A surface crowded with arginines poses a chemical problem: a binder has to accommodate their positive charges while also fitting the greasy patches between them. The target here is a HicA family addiction module toxin from an unclassified Candidatus Riflebacteria, possibly just one domain of it. Its site combines arginine-rich strands with a neighboring helix, and a 76-residue minibinder lays its second and third helices across them.

Target: MTKVPRITAKELISVLEKMGFKQIRQTGSHRIFRNEHGVRATVPDHPGKIIHPKIIKTILQDTDLQLEDFIKLI

Starting binder: QSIAELKRAIRFLIENLPEMDLETAKRAYDSYMDAVEAYKEEVERTGDEELRRQFEELDELTKELIDAIMDYLVNQ

The predicted pose of the binder on its target:
């Protein structure tokens, strides 16, 4: 059983930046990131709130990154 | 693809998300967001006031798309 980490938007943004993502747009609470390969990641930034696990799963699928490697970047 | 055509495509995607498979929805979303980003860059590069006015309508619709796609992903 795969366990997605329970992290905040701040923690997720830090991981995305380590993965080479840069913020390209912010719309209300949503921050849009993109890396050099054109992969897009969207983060709903509600301070202190845990990111929904399906959002993390989508990012892992889109980047083809293993969960264990993602966790190392937290 | 004109801004008007892109707006119609985005509205169609928003309206049809509940009936779409995840892969198709994500590909459409990514395609439309790429087009929106390209228009934003063109507005910034040219300073064209008419293009900026047209982009503002597209930009507002894009906010709705982002909200809709994020809600869709959470409910999959």
């Amino acid at each position: 059983m795969t366990k997605v980490p329970r992290i905040t938007a701040k923690e997720l943004i830090s991981v995305l930046e380590k993965m080479g993502f840069k913020q390209i747009r912010q719309t209300g609470s949503h921050r849009i990131f993109r890396n050099e390969h054109g992969v897009r990641a969207t983060v709903p930034d509600h301070p202190g709130k845990i990111i929904h696990p399906k959002i993390i799963k989508t990012i892992l699928q889109d980047t083809d990154l293993q969960l264990e490697d993602f966790i190392k970047l937290i | 693809q004109s801004i008007a055509e892109l707006k119609r495509a985005i509205r169609f995607l928003i309206e049809n998300l509940p009936e779409m498979d995840l892969e198709t929805a994500k590909r459409a979303y990514d395609s439309y967001m790429d087009a929106v980003e390209a228009y934003k860059e063109e507005v910034e590069r040219t300073g064209d006031e008419e293009l900026r006015r047209q982009f503002e309508e597209l930009d507002e619709l894009t906010k709705e798309l982002i909200d809709a796609i994020m809600d869709y992903l959470v409910n999959q």

Every structure and binding outcome here comes from computer modeling, and none is measured. All mutations are in the binder. Each mutant is built on the running best, initially the starting design, and is discarded unless it improves on it.

Problem: Is predicted binding lower or higher after E37S?

Solution: Lower. Glu37, on binder helix 2, lies against the target's Ile24 and forms salt bridges with its Arg34 and Arg40. Serine, short and uncharged, holds no steady contact. Other binder residues pick up contacts, but these apparently cannot replace a carboxylate that reaches both arginines.

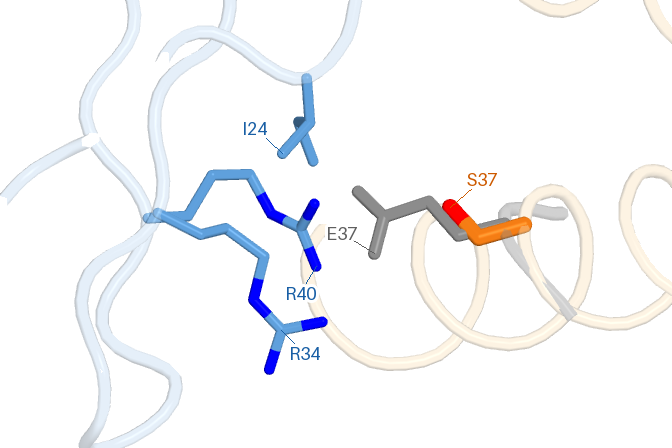
E37S beside target Ile24, Arg34 and Arg40, with the old side chain gray, the new one orange and the target's residues blue. Dashes in these pictures mark polar contacts in a single prediction; the discussion ignores those that don't recur across predictions.

Problem: Is M33Y with I66Q predicted to gain affinity?

Solution: No, predicted affinity falls sharply. On helix 2, Met33 rests on target Arg40, while tyrosine spreads onto Ile24, Arg25 and Ile32 as well. On helix 3, glutamine gives up Ile66's contact with target Ile32, keeping His30 and adding Thr27. The binder's Glu37 also loses its bridge to Arg40. Either the bulky ring or the loss of a hydrophobic side chain could be responsible.

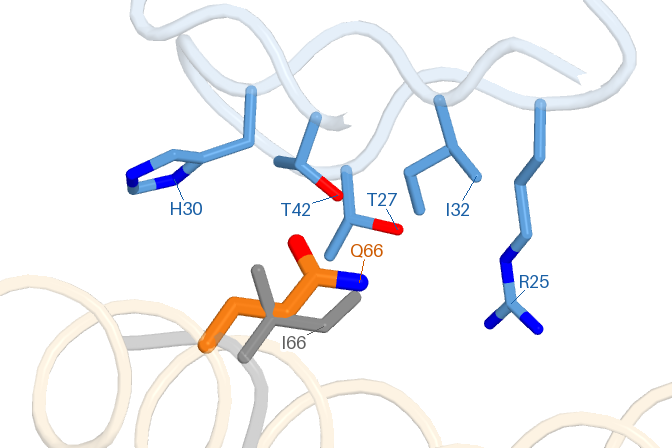
I66Q with target Arg25, Thr27, His30, Ile32 and Thr42.

Problem: Do E37R and L73I together raise predicted binding?

Solution: They don't; they lower it greatly. The model cannot place this mutant reliably, so there are no new contacts to read. Putting a positive charge where Glu37 paired with two target arginines plausibly causes repulsion, though the effect of the helix 3 mutation cannot be separated here.

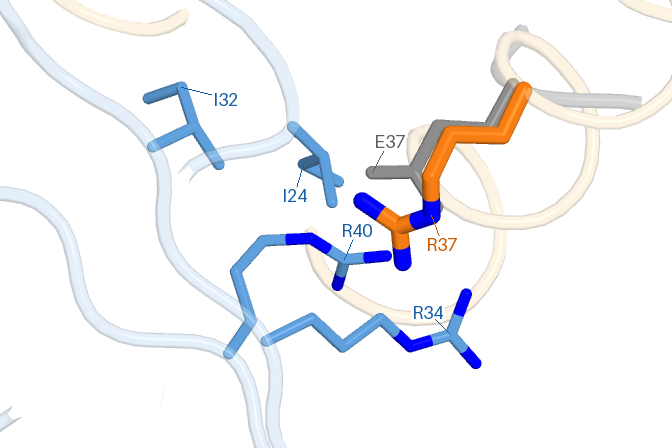
E37R laid onto the earlier design's pose, near target Ile24, Ile32, Arg34 and Arg40.

Problem: Would one expect L73I alone to bind less well than the running best?

Solution: No, better binding is expected, and L73I is carried forward. Leu73 only grazes Lys54 and Thr58 on the target's helix, whereas isoleucine sits firmly against both. The binder's Met33, Lys40 and Ile66 gain contacts too. Branching closer to the backbone seems to suit this spot, and the result points to E37R as the trouble in the previous pair.

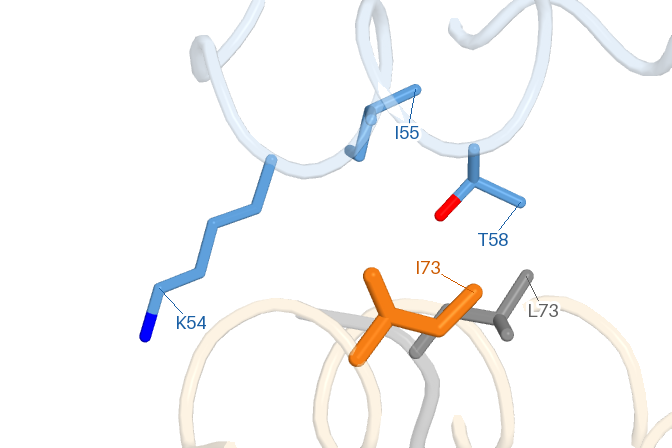
L73I with target Lys54, Ile55 and Thr58.

Problem: Is the D34Q, D59E, V74F mutant predicted to outperform the running best?

Solution: No, it is predicted to underperform badly, and no trustworthy complex emerges. In the running best, binder Asp34 pairs with target Arg34 and Arg40, Asp59 holds target Arg25 and Thr27, and Val74 nestles against target His52 and Ile55. Lost charge at 34 or crowding at 74 could each matter, but the mutations are not separated.

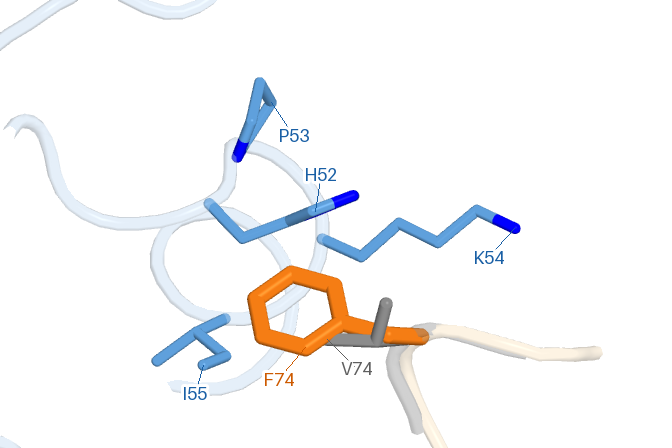
V74F laid onto the earlier design's pose, near target His52, Pro53, Lys54 and Ile55.

Problem: Is modeled binding lower or higher after M33F?

Solution: Lower. Phenylalanine keeps methionine's contacts with target Ile32 and Arg40 and adds Ile24 and Arg25. However, the binder's Glu37 loses target Ile24 and Arg34, and its Tyr29 loses a hydrogen bond to target Thr42. As with tyrosine, a ring here seems to gain contact at its neighbors' expense.

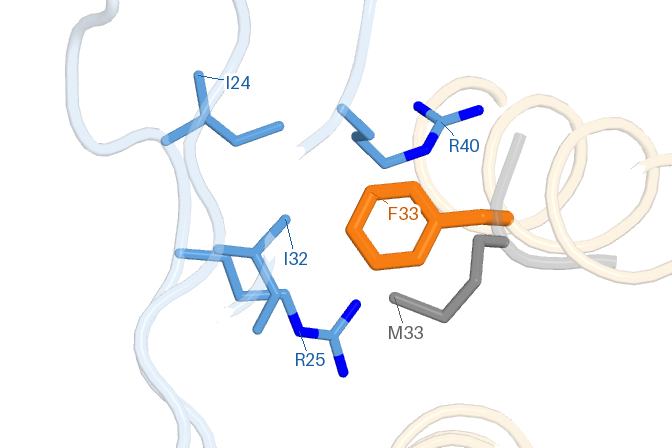
M33F with target Ile24, Arg25, Ile32 and Arg40.

Problem: Is D34R with V74L a predicted gain in affinity?

Solution: No, it is a large predicted loss. Arginine at binder position 34 finds no lasting partner where aspartate bridged target Arg34 and Arg40. The binder shifts, and Glu37 loses both its salt bridges. Leu74 still reaches the target's His52, Lys54 and Ile55, so charge reversal is the likelier culprit.

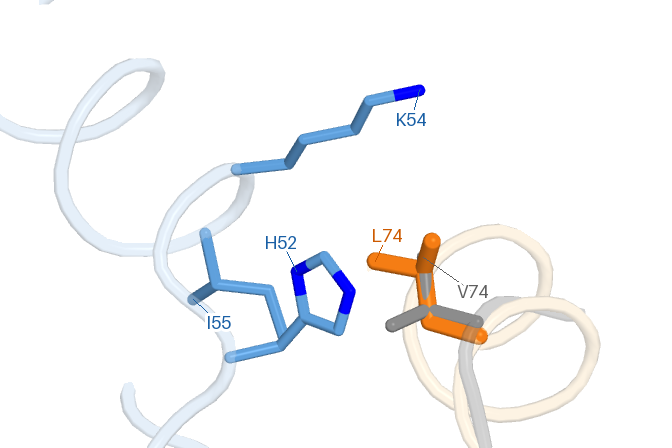
V74L near target His52, Lys54 and Ile55, with the old binder laid onto the new pose.

Problem: Do K26L, D30I and T62E raise predicted binding?

Solution: They don't; it drops steeply. Helix 2 gives up the salt bridges from Lys26 to target Asp62 and from Asp30 to target Arg40. Leucine finds target Thr58, while isoleucine hardly touches anything. On helix 3, Glu62 gains a bridge to target Arg25, but binder Asp59 loses its own, so this looks like a swap of partners with little net gain.

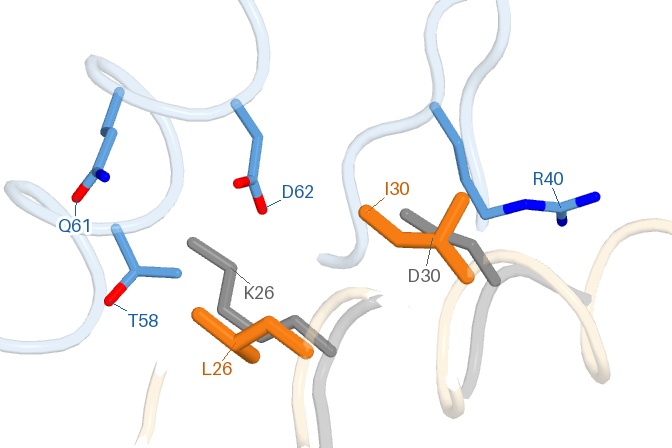
K26L and D30I with target Arg40, Thr58, Gln61 and Asp62.

Problem: Is the E37M, T62V, K63D mutant expected to bind less well than the running best?

Solution: Yes, the predicted binding is weaker. Met37 merely brushes target Ile24 and cannot form glutamate's salt bridges. Val62, like threonine before it, stays at the fringe. Asp63 trades lysine's contacts with target Thr27 and Gly28 for a hydrogen bond to His30. The missing charge at 37 is a likely cause, given the serine result.

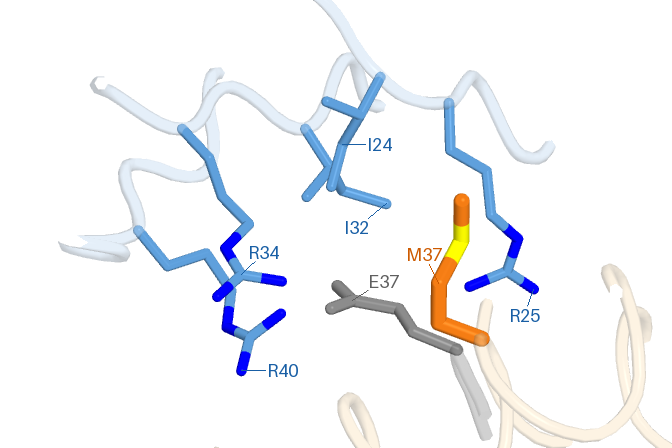
E37M with target Ile24, Arg25, Ile32, Arg34 and Arg40.

Problem: Does the D21T, K63N mutant outperform the running best in predicted binding?

Solution: Yes, and both mutations are kept. Binder position 21 lies in a loop and has no steady target contact before or after. On helix 3, Asn63 keeps lysine's contact with target Thr27, drops Gly28 and hydrogen-bonds to His30. A neutral amide may suit this positive surface better than lysine, although neither mutation is tested alone.

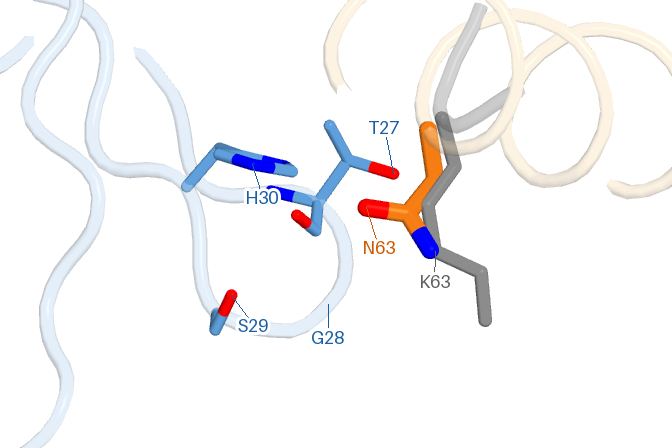
K63N with target Thr27, Gly28, Ser29 and His30.

Problem: Is predicted binding lower or higher after E37Q, F55M and D59L?

Solution: Much lower. Gln37 hydrogen-bonds to target Arg25 but abandons Ile24, Arg34 and Arg40. Leu59 forfeits aspartate's salt bridge to Arg25 and its hydrogen bonds to target Thr27. Met55 loses the faint touch that Phe55 had on Arg25. Removing carboxylates from both binder helices probably leaves the arginines poorly compensated.

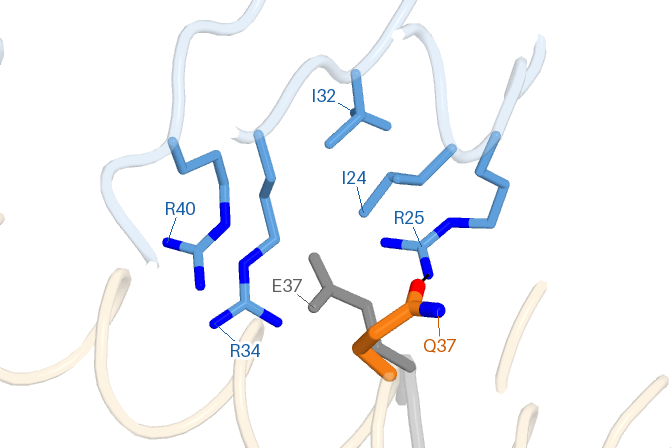
E37Q with target Ile24, Arg25, Ile32, Arg34 and Arg40.

Problem: Is the combination of K26R, F55Q and D67N predicted to gain affinity?

Solution: No, it reduces predicted affinity. Arg26 preserves the bridge to target Asp62, Asn67 preserves the hydrogen bond to target His30, and Gln55 loses only a marginal contact. The clearer loss is indirect: binder Asp59 no longer hydrogen-bonds to target Thr27. The contacts do not reveal which mutation causes that.

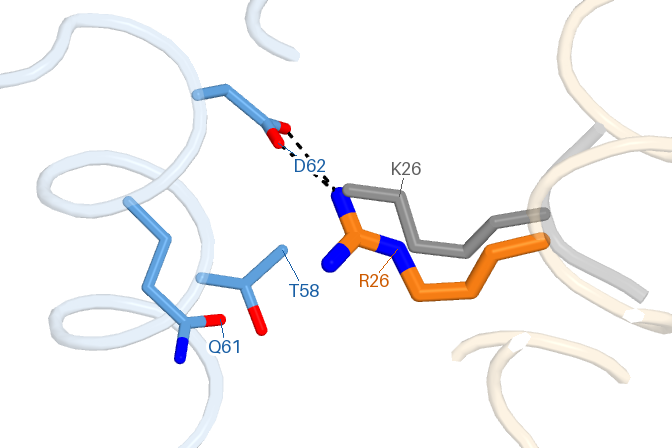
K26R with target Thr58, Gln61 and Asp62.

Problem: Does I73F raise modeled binding?

Solution: It doesn't; it lowers it. Phenylalanine loses isoleucine's close fit against target Lys54 and Thr58, leaving a backbone hydrogen bond to Lys54. Since leucine also does less well, shape appears to matter here beyond simple greasiness.

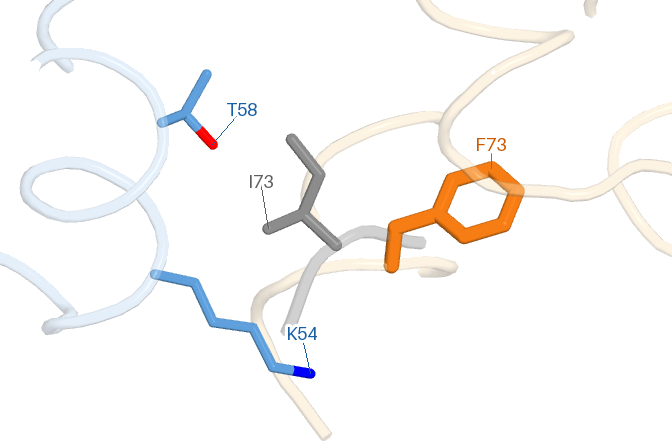
I73F with target Lys54 and Thr58.

Problem: Would one expect the D30N, M33E, D67S mutant to bind less well than the running best?

Solution: No, better binding is expected, and all three mutations carry forward. Glu33 gives up target Ile32 but still lies against Arg40 and adds a salt bridge to Arg25. Asn30 holds Arg40 with a hydrogen bond in place of a salt bridge, while Ser67 loses the hydrogen bond to target His30. The binder's Tyr29 and Ile73 gain packing. The new charge pair is an appealing explanation, but the gain belongs to the set.

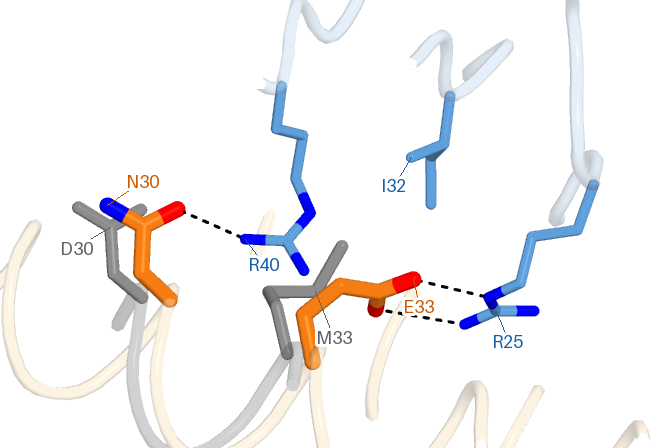
M33E and D30N with target Arg25, Ile32 and Arg40.

Problem: Is the E33Q, D59E mutant predicted to outperform the running best?

Solution: No, they are predicted to perform alike, so the running best stays. Gln33 turns the bridge to target Arg25 into a hydrogen bond. Glu59 keeps its own Arg25 bridge and a backbone hydrogen bond to target Thr27. Binder Glu37 now pairs with Arg25 too, perhaps making up for the charge removed at 33.

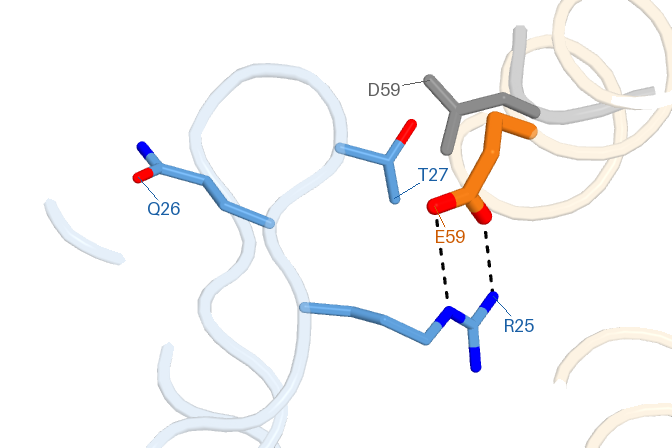
D59E with target Arg25, Gln26 and Thr27.

Problem: Is predicted binding lower or higher after I66V and I73K?

Solution: Far lower. The smaller Val66 keeps target His30 but no longer reaches Thr42. Lys73 keeps target Thr58, loses Lys54 and Ile55, and brings a positive charge near the target's lysine. Both mutations thin out the hydrophobic packing of helix 3, which probably explains the drop.

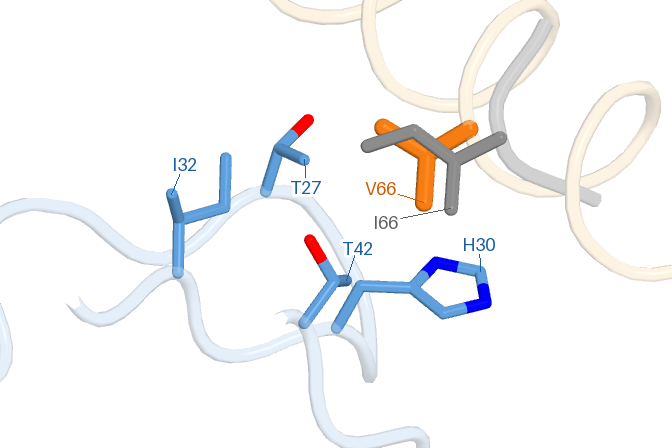
I66V with target Thr27, His30, Ile32 and Thr42.

Problem: Do K26R, Y29F and D34E add up to a predicted gain in affinity?

Solution: No, predicted affinity falls a long way. Arg26 still pairs with target Asp62, but Phe29 loses tyrosine's hold on target Arg40 and Thr42. Glu34 only skims Arg40, and neither it nor binder Glu37 now bridges target Arg34 or Arg40. Even with its charge preserved, a longer side chain at 34 may upset this network.

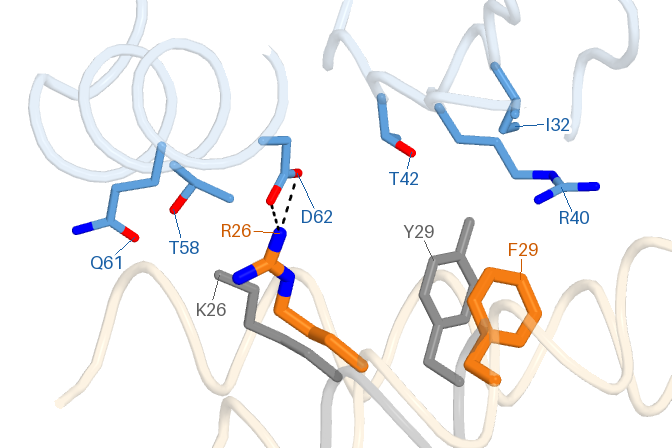
K26R and Y29F with target Ile32, Arg40, Thr42, Thr58, Gln61 and Asp62.

Problem: Does Y29F alone raise predicted binding?

Solution: It doesn't; predicted binding is flat, and tyrosine stays. The ring still leans on target Arg40, so the hydrogen bond to Thr42 seems dispensable. The previous drop therefore probably involves D34E, K26R or the combination.

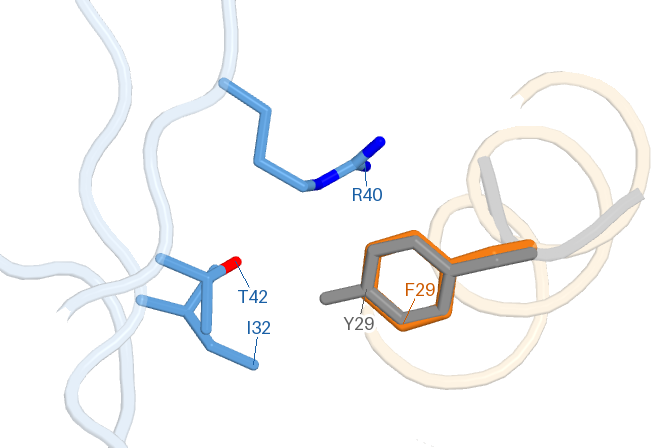
Y29F with target Ile32, Arg40 and Thr42.

Problem: Is the F55W, M70N, I73D mutant expected to bind less well than the running best?

Solution: Yes, the predicted binding is much weaker. Asn70 leaves methionine's place against target Thr42 and Ile55 for His30. Asp73 has no stable contact, nor does Trp55, and the binder's Lys26 loses its salt bridge. Polar side chains seem a poor match for the patch around target Ile55, however well acids suit the arginines.

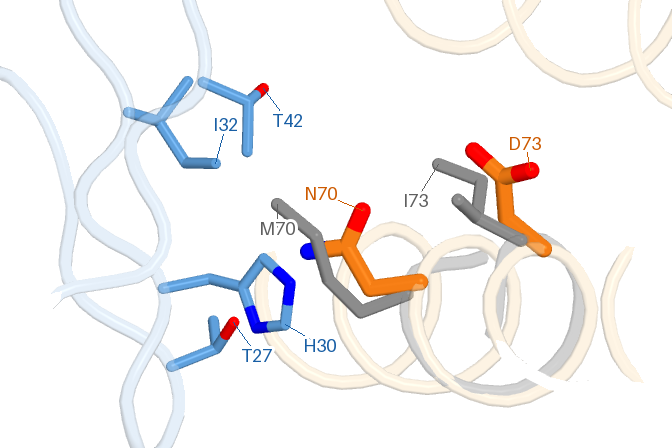
M70N and I73D near target Thr27, His30, Ile32 and Thr42, with the old binder laid onto the new pose.

The best design overall carries D21T, D30N, M33E, K63N, D67S and L73I. It is predicted to bind far better than the start, with a confidently modeled interface.

Final binder: QSIAELKRAIRFLIENLPEMTLETAKRAYNSYEDAVEAYKEEVERTGDEELRRQFEELDELTNELISAIMDYIVNQ

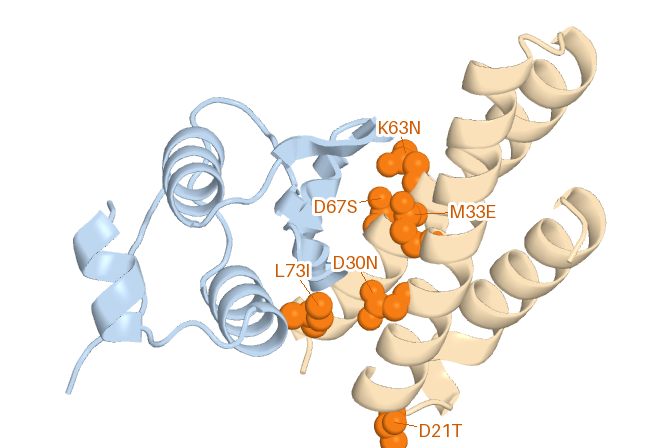
The final complex, with the target pale blue, the binder pale orange and side chains that differ from the start as orange spheres.

Against the target's arginines, the predictions favor acids of suitable reach: binder Glu37 and Asp34 for Arg34 and Arg40, and Asp59 with Glu33 for Arg25. Every mutant that replaces Glu37 or Asp34 fares worse, although the Gln33 and Glu59 pair is tolerated. Around this cluster, the favored design has binder Lys26 pairing with target Asp62, Asn30 and Asn63 hydrogen-bonding to target Arg40 and His30, and a ring at 29, either tyrosine or phenylalanine, lying on Arg40.

Along binder helix 3, the predictions favor well-fitted aliphatic side chains: Ile66, Met70, Ile73 and Val74, covering the target from His30 and Thr42 across to Lys54, Ile55 and Thr58. The evidence is most direct at 73, where isoleucine beats both leucine and phenylalanine. The things to avoid are positive charge at binder positions 34 and 37, aromatic rings at 33, and polar or charged replacements along that hydrophobic stripe.